Designing a minibinder for a flavodoxin domain-containing protein from Eubacteriales

Target sequence: MKAIIYESNTGSTKQYAEMLSEKLGVPAYSLKEACRKLPKDEEAIFLGWIFANKIQGLKKALKRWNILCVGAVGMNLSNDKYIEILKGANPMDVPLFYMRGRLDLKKLKWLQRKLLETIRTDLEKQNKPGTEEMIDVLKNGCDYVSEEMLKEMIAFILMNQ

Starting binder sequence: DDDDDDEIEELIEFLLEFGFPNSEFMEYALKRVAEIFGFSDEEARELKRKALDIFRKYQKEEEED

Folding the sequences together gives this model.
Amino acid sequence: MKAIIYESNTGSTKQYAEMLSEKLGVPAYSLKEACRKLPKDEEAIFLGWIFANKIQGLKKALKRWNILCVGAVGMNLSNDKYIEILKGANPMDVPLFYMRGRLDLKKLKWLQRKLLETIRTDLEKQNKPGTEEMIDVLKNGCDYVSEEMLKEMIAFILMNQ
Amino acid sequence: DDDDDDEIEELIEFLLEFGFPNSEFMEYALKRVAEIFGFSDEEARELKRKALDIFRKYQKEEEED
């Protein structure tokens, strides 16, 4: 495996790529940099952020390089069912690993913050079991970026070298 | 009104980072958007249609690569 390729929006995906680069001893490139620096068909790992259930940059990366596995970074708190939705929306023949990212409430536009506050308030009134983590994220933000989120992906990479 | 349309579209795009078509969450969130803007039932139905159009736009753009 020669490189880690990433497509990042707010920085969480880039941060995961840099953590992988340090642990695996290979360079990390943005998708744009990889197009310049990484020859076609080279062995790589791809990390992308999720938008509308699509892993951004994945289709281009799968066409251009030999992708061994894919990491998807997102804010969905449902684990098992969301991975199945992602697999259905993003055709690939390699393993997919889901990682939670970061929500910084201070960086939200006013109307986005108002929307999240409205959702939070209503969830608190409903008080349904199983919504406590979502309420906390909507109240305080989150930063789930961690080495723990990478553990399964790293194990796969090391076992399949 | 025109400024509201741009803001509404930005809110819908923001919500697409949390997952769509998780229909339960998106329907729930769109009700909250309608609440913020004080929409009538007719305006809320139009909001829902607009959200689906935006989602389909992004699905089509991926497929045309």

All structures and binding effects described here are computed, not measured.

Trial 1. How do the binder substitutions I36Y and E63D compare with the parent, the best design so far and initially the starting sequence?

Result: Predicted affinity decreases sharply, and the parent stays. In the parent, helix 2 residue I36 lies against target K114 and L115, while the backbone of helix 3 residue E63 hydrogen-bonds to target K59. The variant cannot be placed reliably, though tyrosine may be too bulky for isoleucine's space.

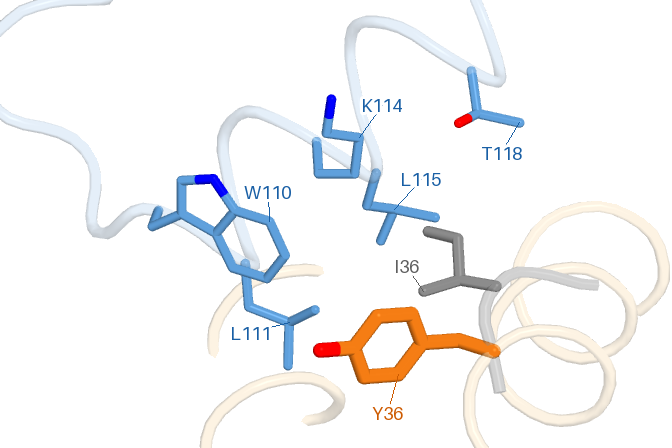
I36Y near target W110, L111, K114, L115 and T118, with the old side chain gray, the new one orange and target residues blue. In every panel, a dashed line is a polar contact in that particular model; a bond that most other predictions lack is treated as absent in the text.

Trial 2. What do F20S and Y28S do?

Result: They are predicted to impair binding greatly. Loop residue F20 only grazes target N53, but Y28 in helix 2 contacts target I119, D122 and L123 and hydrogen-bonds to D122 and the L123 backbone. No reliable pose emerges, and serine probably cannot cover that surface. The parent stays.

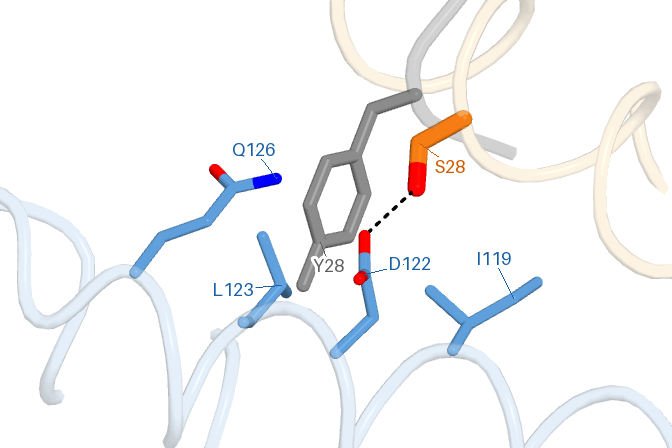
Y28S near target I119, D122, L123 and Q126.

Trial 3. What follows from L11I and E63D?

Result: Predicted affinity decreases, so neither is kept. In helix 1, I11 retains leucine's contacts with target L111, Q112 and L115, and D63 trades a backbone hydrogen bond for a salt bridge with target K59. These contacts do not explain the decline.

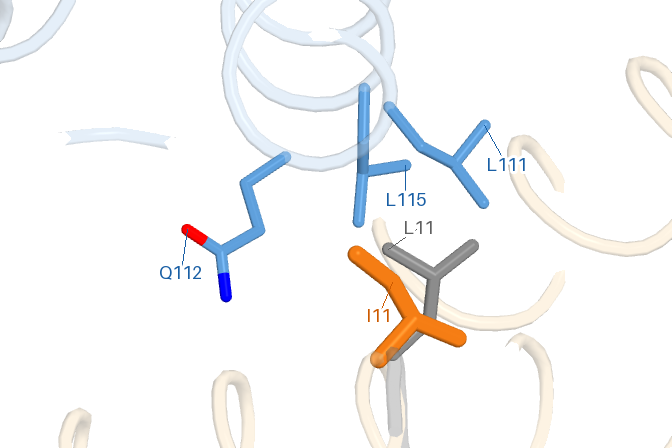
L11I near target L111, Q112 and L115.

Trial 4. How do I36D and E63D fare?

Result: The pair is predicted to be very harmful and is dropped. The pose becomes uncertain. Since E63D allowed a defined pose in trial 3, suspicion falls on D36, which would bring charge against the nonpolar target L115.

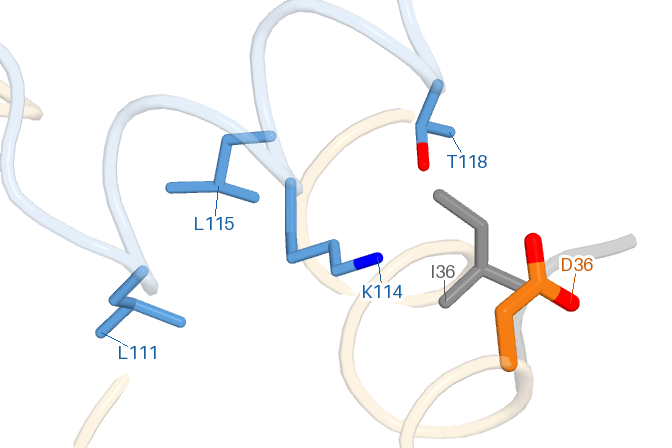
I36D near target L111, K114, L115 and T118.

Trial 5. What happens with F20Y and Y58S?

Result: Predicted affinity decreases steeply, leaving the parent in place. F20, near target N53, gains a hydroxyl, while Y58 in helix 3 loses the ring that meets target F51. Losing that aromatic contact may matter, but no dependable pose shows it.

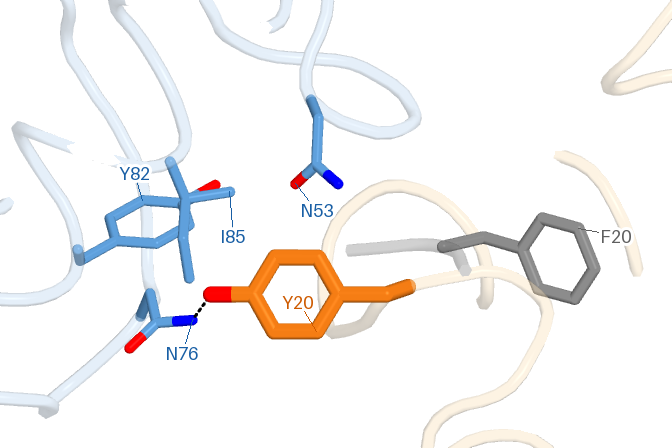
F20Y near target N53, N76, Y82 and I85.

Trial 6. What is the effect of Y28E and E64V?

Result: They are predicted to impair binding and are discarded. Y28's contacts give way to a glutamate close to target D122, where like charges probably repel. Near the binder's end, V64 loses glutamate's faint contact with target K59.

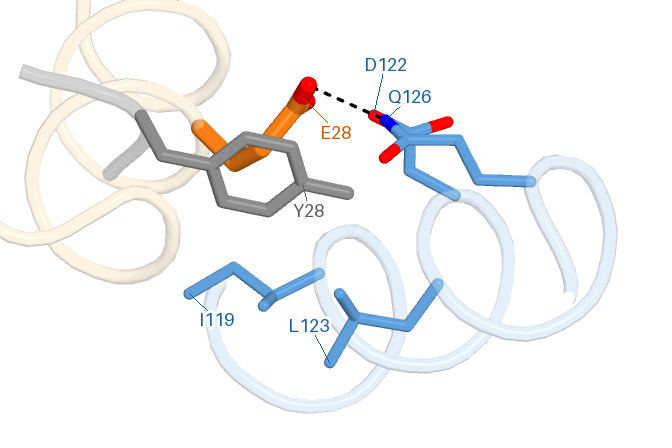
Y28E near target I119, D122, L123 and Q126.

Trial 7. What do F14L and E63Y do?

Result: The parent stays, as predicted affinity decreases greatly. F14 in helix 1 nestles against target L108, Q112 and L116, a site leucine may underfill. Y63 removes a negative charge near target K59. With the pose unresolved, either could be responsible.

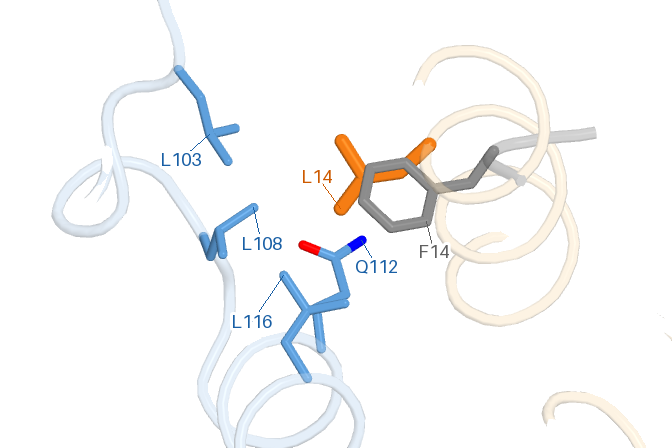
F14L near target L103, L108, Q112 and L116.

Trial 8. How do L15E and D65K fare?

Result: Both are dropped, being predicted to impair binding severely as a pair. No trustworthy pose forms. L15 in helix 1 rests on target L115, a poor partner for glutamate, and terminal K65 would reverse a charge near target K59 and K63.

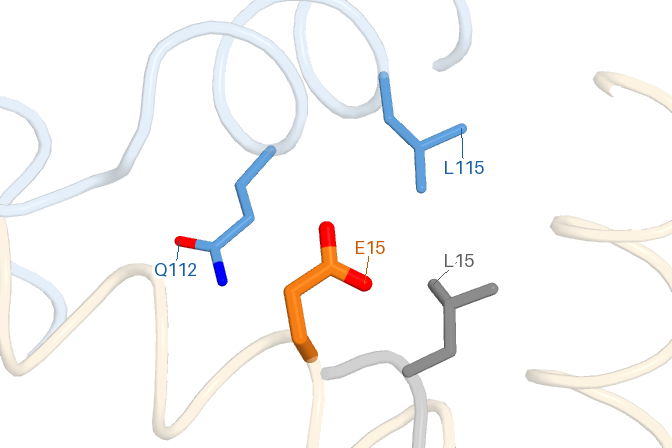
L15E near target Q112 and L115, with the variant overlaid on the parent's pose.

Trial 9. What follows from P21D and E62Q?

Result: This pair is predicted to be strongly harmful, and the parent stays. Loop residue P21 brushes target N53, while E62 in helix 3 contacts target K54 and hydrogen-bonds through its backbone to target K59. The new pose is uncertain; losing proline's rigidity might unsettle the loop.

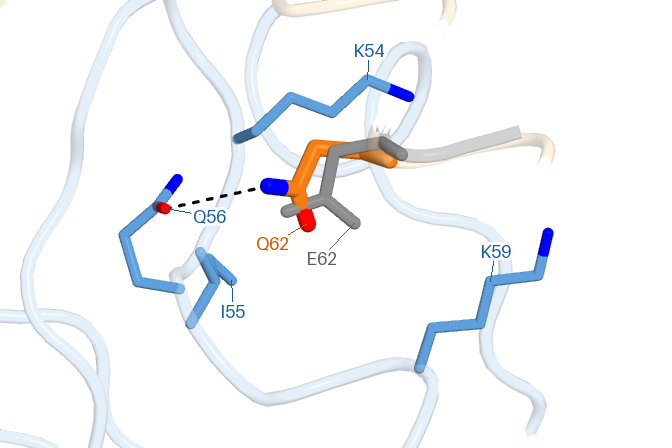
E62Q near target K54, I55, Q56 and K59.

Trial 10. What happens with F14Y and D65N?

Result: Predicted affinity decreases markedly, so neither is retained. D65 has only fleeting contact with target K59 and K63, whereas Y14 would bring a hydroxyl toward target L108 and L116. That seems the likelier problem, although the variant has no reliable placement.

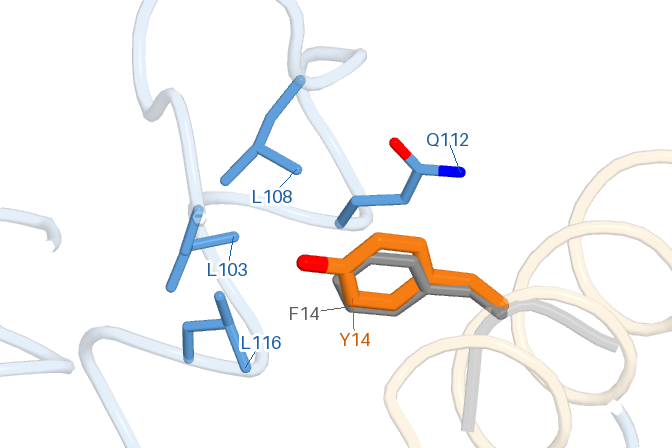
F14Y near target L103, L108, Q112 and L116.

Trial 11. What is the effect of A29W and I36E?

Result: They are predicted to impair binding greatly and are discarded. A29 in helix 2 sits just within reach of target L115 and I119. The pose is unresolved, but tryptophan could crowd that gap, and E36 would replace a hydrophobic contact with charge.

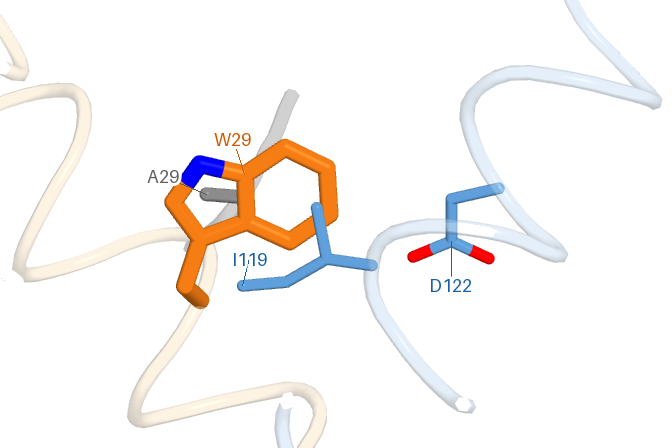
A29W near target I119 and D122.

Trial 12. How do A29V and V33L fare?

Result: Predicted affinity decreases sharply, and the parent stands. Both enlarge helix 2 side chains near target L115, which V33 already contacts. No credible pose results, perhaps because the added bulk holds the helix away from the target.

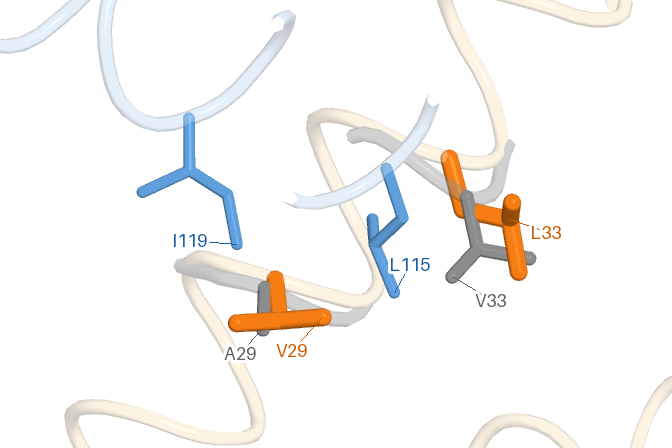
V33L and A29V near target L115 and I119, with the variant overlaid on the parent's pose.

Trial 13. What do F14Y and Y28H do?

Result: The combination is predicted to be very harmful and is dropped. Its placement is uncertain. Both rings become more polar, which may suit neither target L116 beside position 14 nor target I119 and L123 beside position 28.

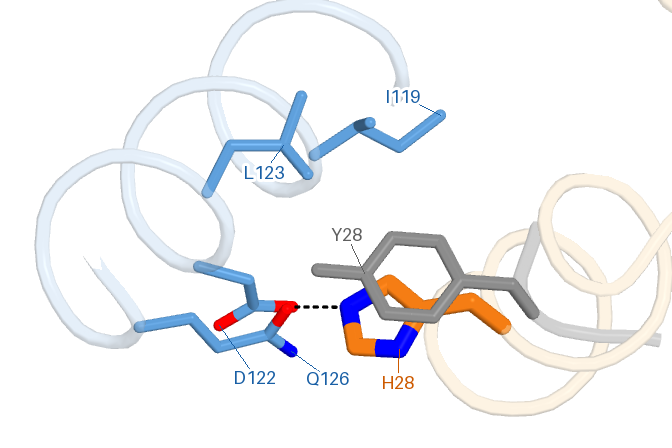
Y28H near target I119, D122, L123 and Q126.

Trial 14. What follows from E10L and F18I?

Result: Predicted affinity decreases, and the parent stays. In helix 1, L10 loses the salt bridge to target K109. F18 lay against target L103, whereas I18 only skims target M75, N76, L103 and L116. Binder R32 also loses close contact with target D122. A new hydrogen bond from binder E17 to target N9 apparently cannot compensate.

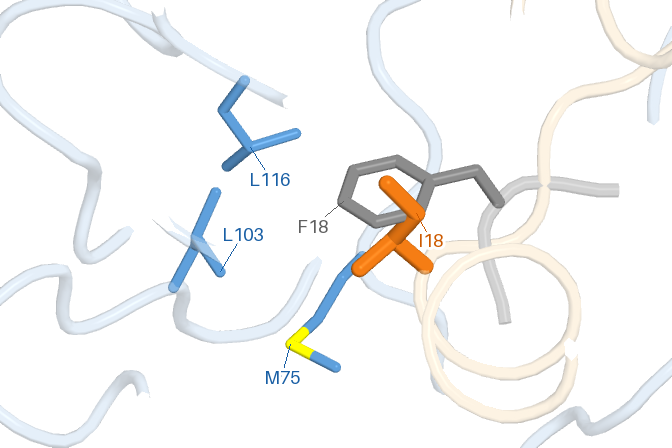
F18I near target M75, L103 and L116.

Trial 15. What happens with F18L and G19A?

Result: They are predicted to improve binding, and this variant becomes the parent. L18 leaves target L103 for M75 and L77, forming a backbone-to-backbone hydrogen bond with L77. In the loop, A19 grazes target S78 instead of N53 and Y82, and binder F20 now settles against target Y82 and I85. Leucine may fit where β-branched isoleucine did not, or alanine may steady the loop; neither is tested alone.

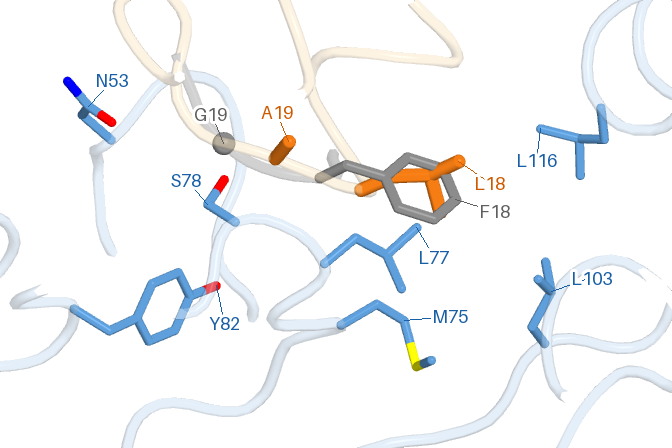
F18L and G19A near target N53, M75, L77, S78, Y82, L103 and L116.

Trial 16. How do E17S and F55H fare?

Result: Predicted affinity decreases greatly, so neither is kept. In helix 1, S17 still touches target F51 but loses W49, while H55 in helix 3 retains contact with target A52. Binder L18 loses target M75, and F20 leaves target Y82 and I85, although binder P21 now meets Y82. Glutamate's length may help hold this region in place.

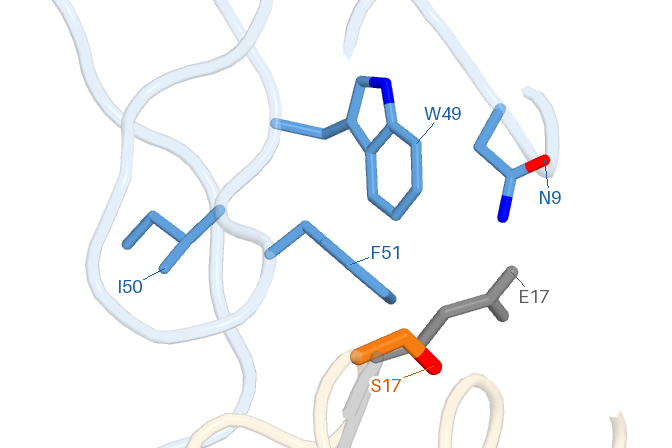
E17S near target N9, W49, I50 and F51.

Trial 17. What is the effect of R32A and E62M?

Result: The pair is predicted to be helpful and joins F18L and G19A in the new parent. In helix 2, A32 keeps contact with target T118 and I119 but gives up the salt bridge to target D122. M62, like glutamate, lies along target K54. Binder F25 gains contact with target L138, and binder A29 with target I119. Closer hydrophobic packing may outweigh the costs: binder E10 also loses its salt bridge to target K109, Y28 loses its hydrogen bond to D122, and binder E35 approaches that like charge.

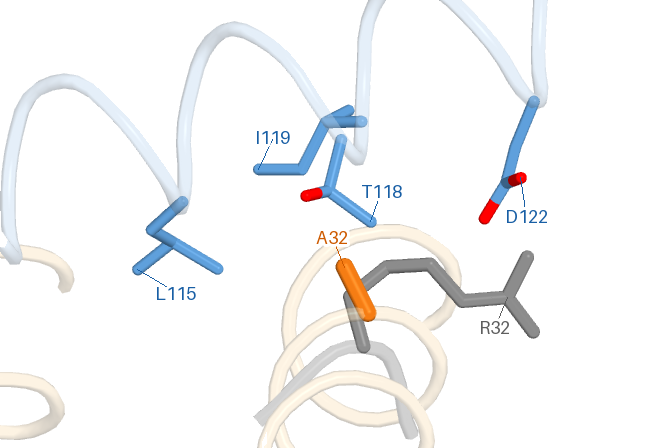
R32A near target L115, T118, I119 and D122.

Trial 18. What do F20L and E24Q do?

Result: They are predicted to impair binding severely and are dropped. F20 contacts target N53, Y82, I85 and L86, whereas L20 merely brushes target M75 and L77. In helix 2, Q24 loses the salt bridge to target K128. Binder L16 and L18 lose their backbone hydrogen bonds to target A52 and L77. New contacts, from binder P21 to target Y82 and binder Y28 to target D122 and Q126, seem insufficient.

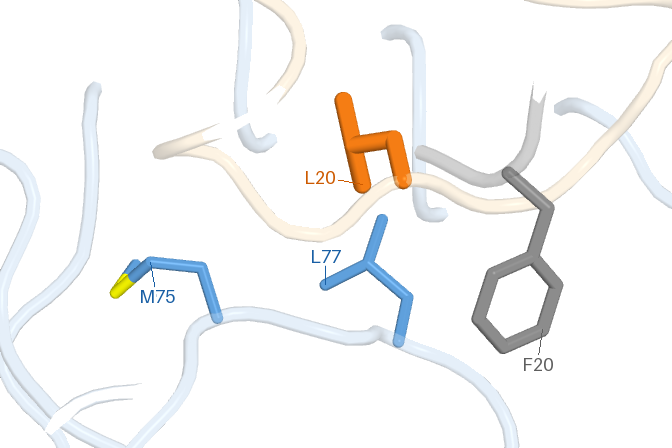
F20L near target M75 and L77, with the parent overlaid on the new pose.

The best design comes from trial 17 and carries F18L, G19A, R32A and E62M. Its modelled interface is confident, and its predicted affinity is far higher than the starting binder's.

Final binder sequence: DDDDDDEIEELIEFLLELAFPNSEFMEYALKAVAEIFGFSDEEARELKRKALDIFRKYQKEMEED

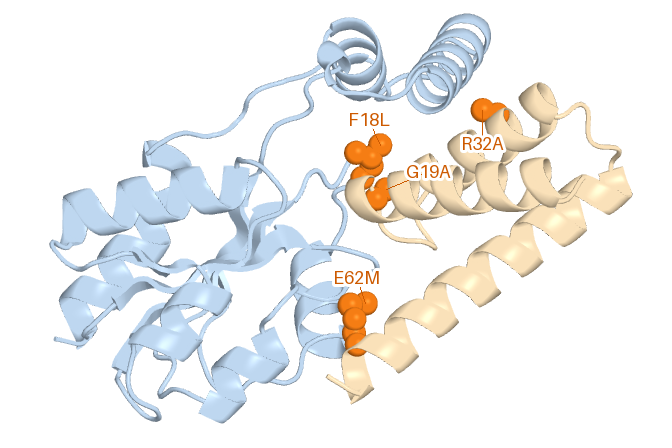
The final complex, with the target pale blue, the binder pale orange and side chains that differ from the start as orange spheres.

Because the substitutions came in pairs, preferences at single positions remain inferences. The predictions favor close-fitting nonpolar side chains along the target helix bearing L111, L115 and I119: binder L11, F14, L15, V33 and I36, with small alanines at 29 and 32 and Y28 against target L123. They also favor binder L18 against target M75 and L77, followed by A19, with F20 against target Y82 and I85 and F25 reaching target M134 and L138.

Around target F51 and A52, the favored design keeps binder L16 with its backbone hydrogen bond, the long E17, and aromatic F55 and Y58. Nearby, binder M62 lies along target K54. Salt bridges appear negotiable: binder E24 keeps its bridge to target K128, but those from positions 10 and 32 are lost as predicted binding improves. The predictions discourage charge at binder positions 15, 28 and 36, extra bulk at 29, 33 and 36, and replacing the rings at 14, 20 and 28.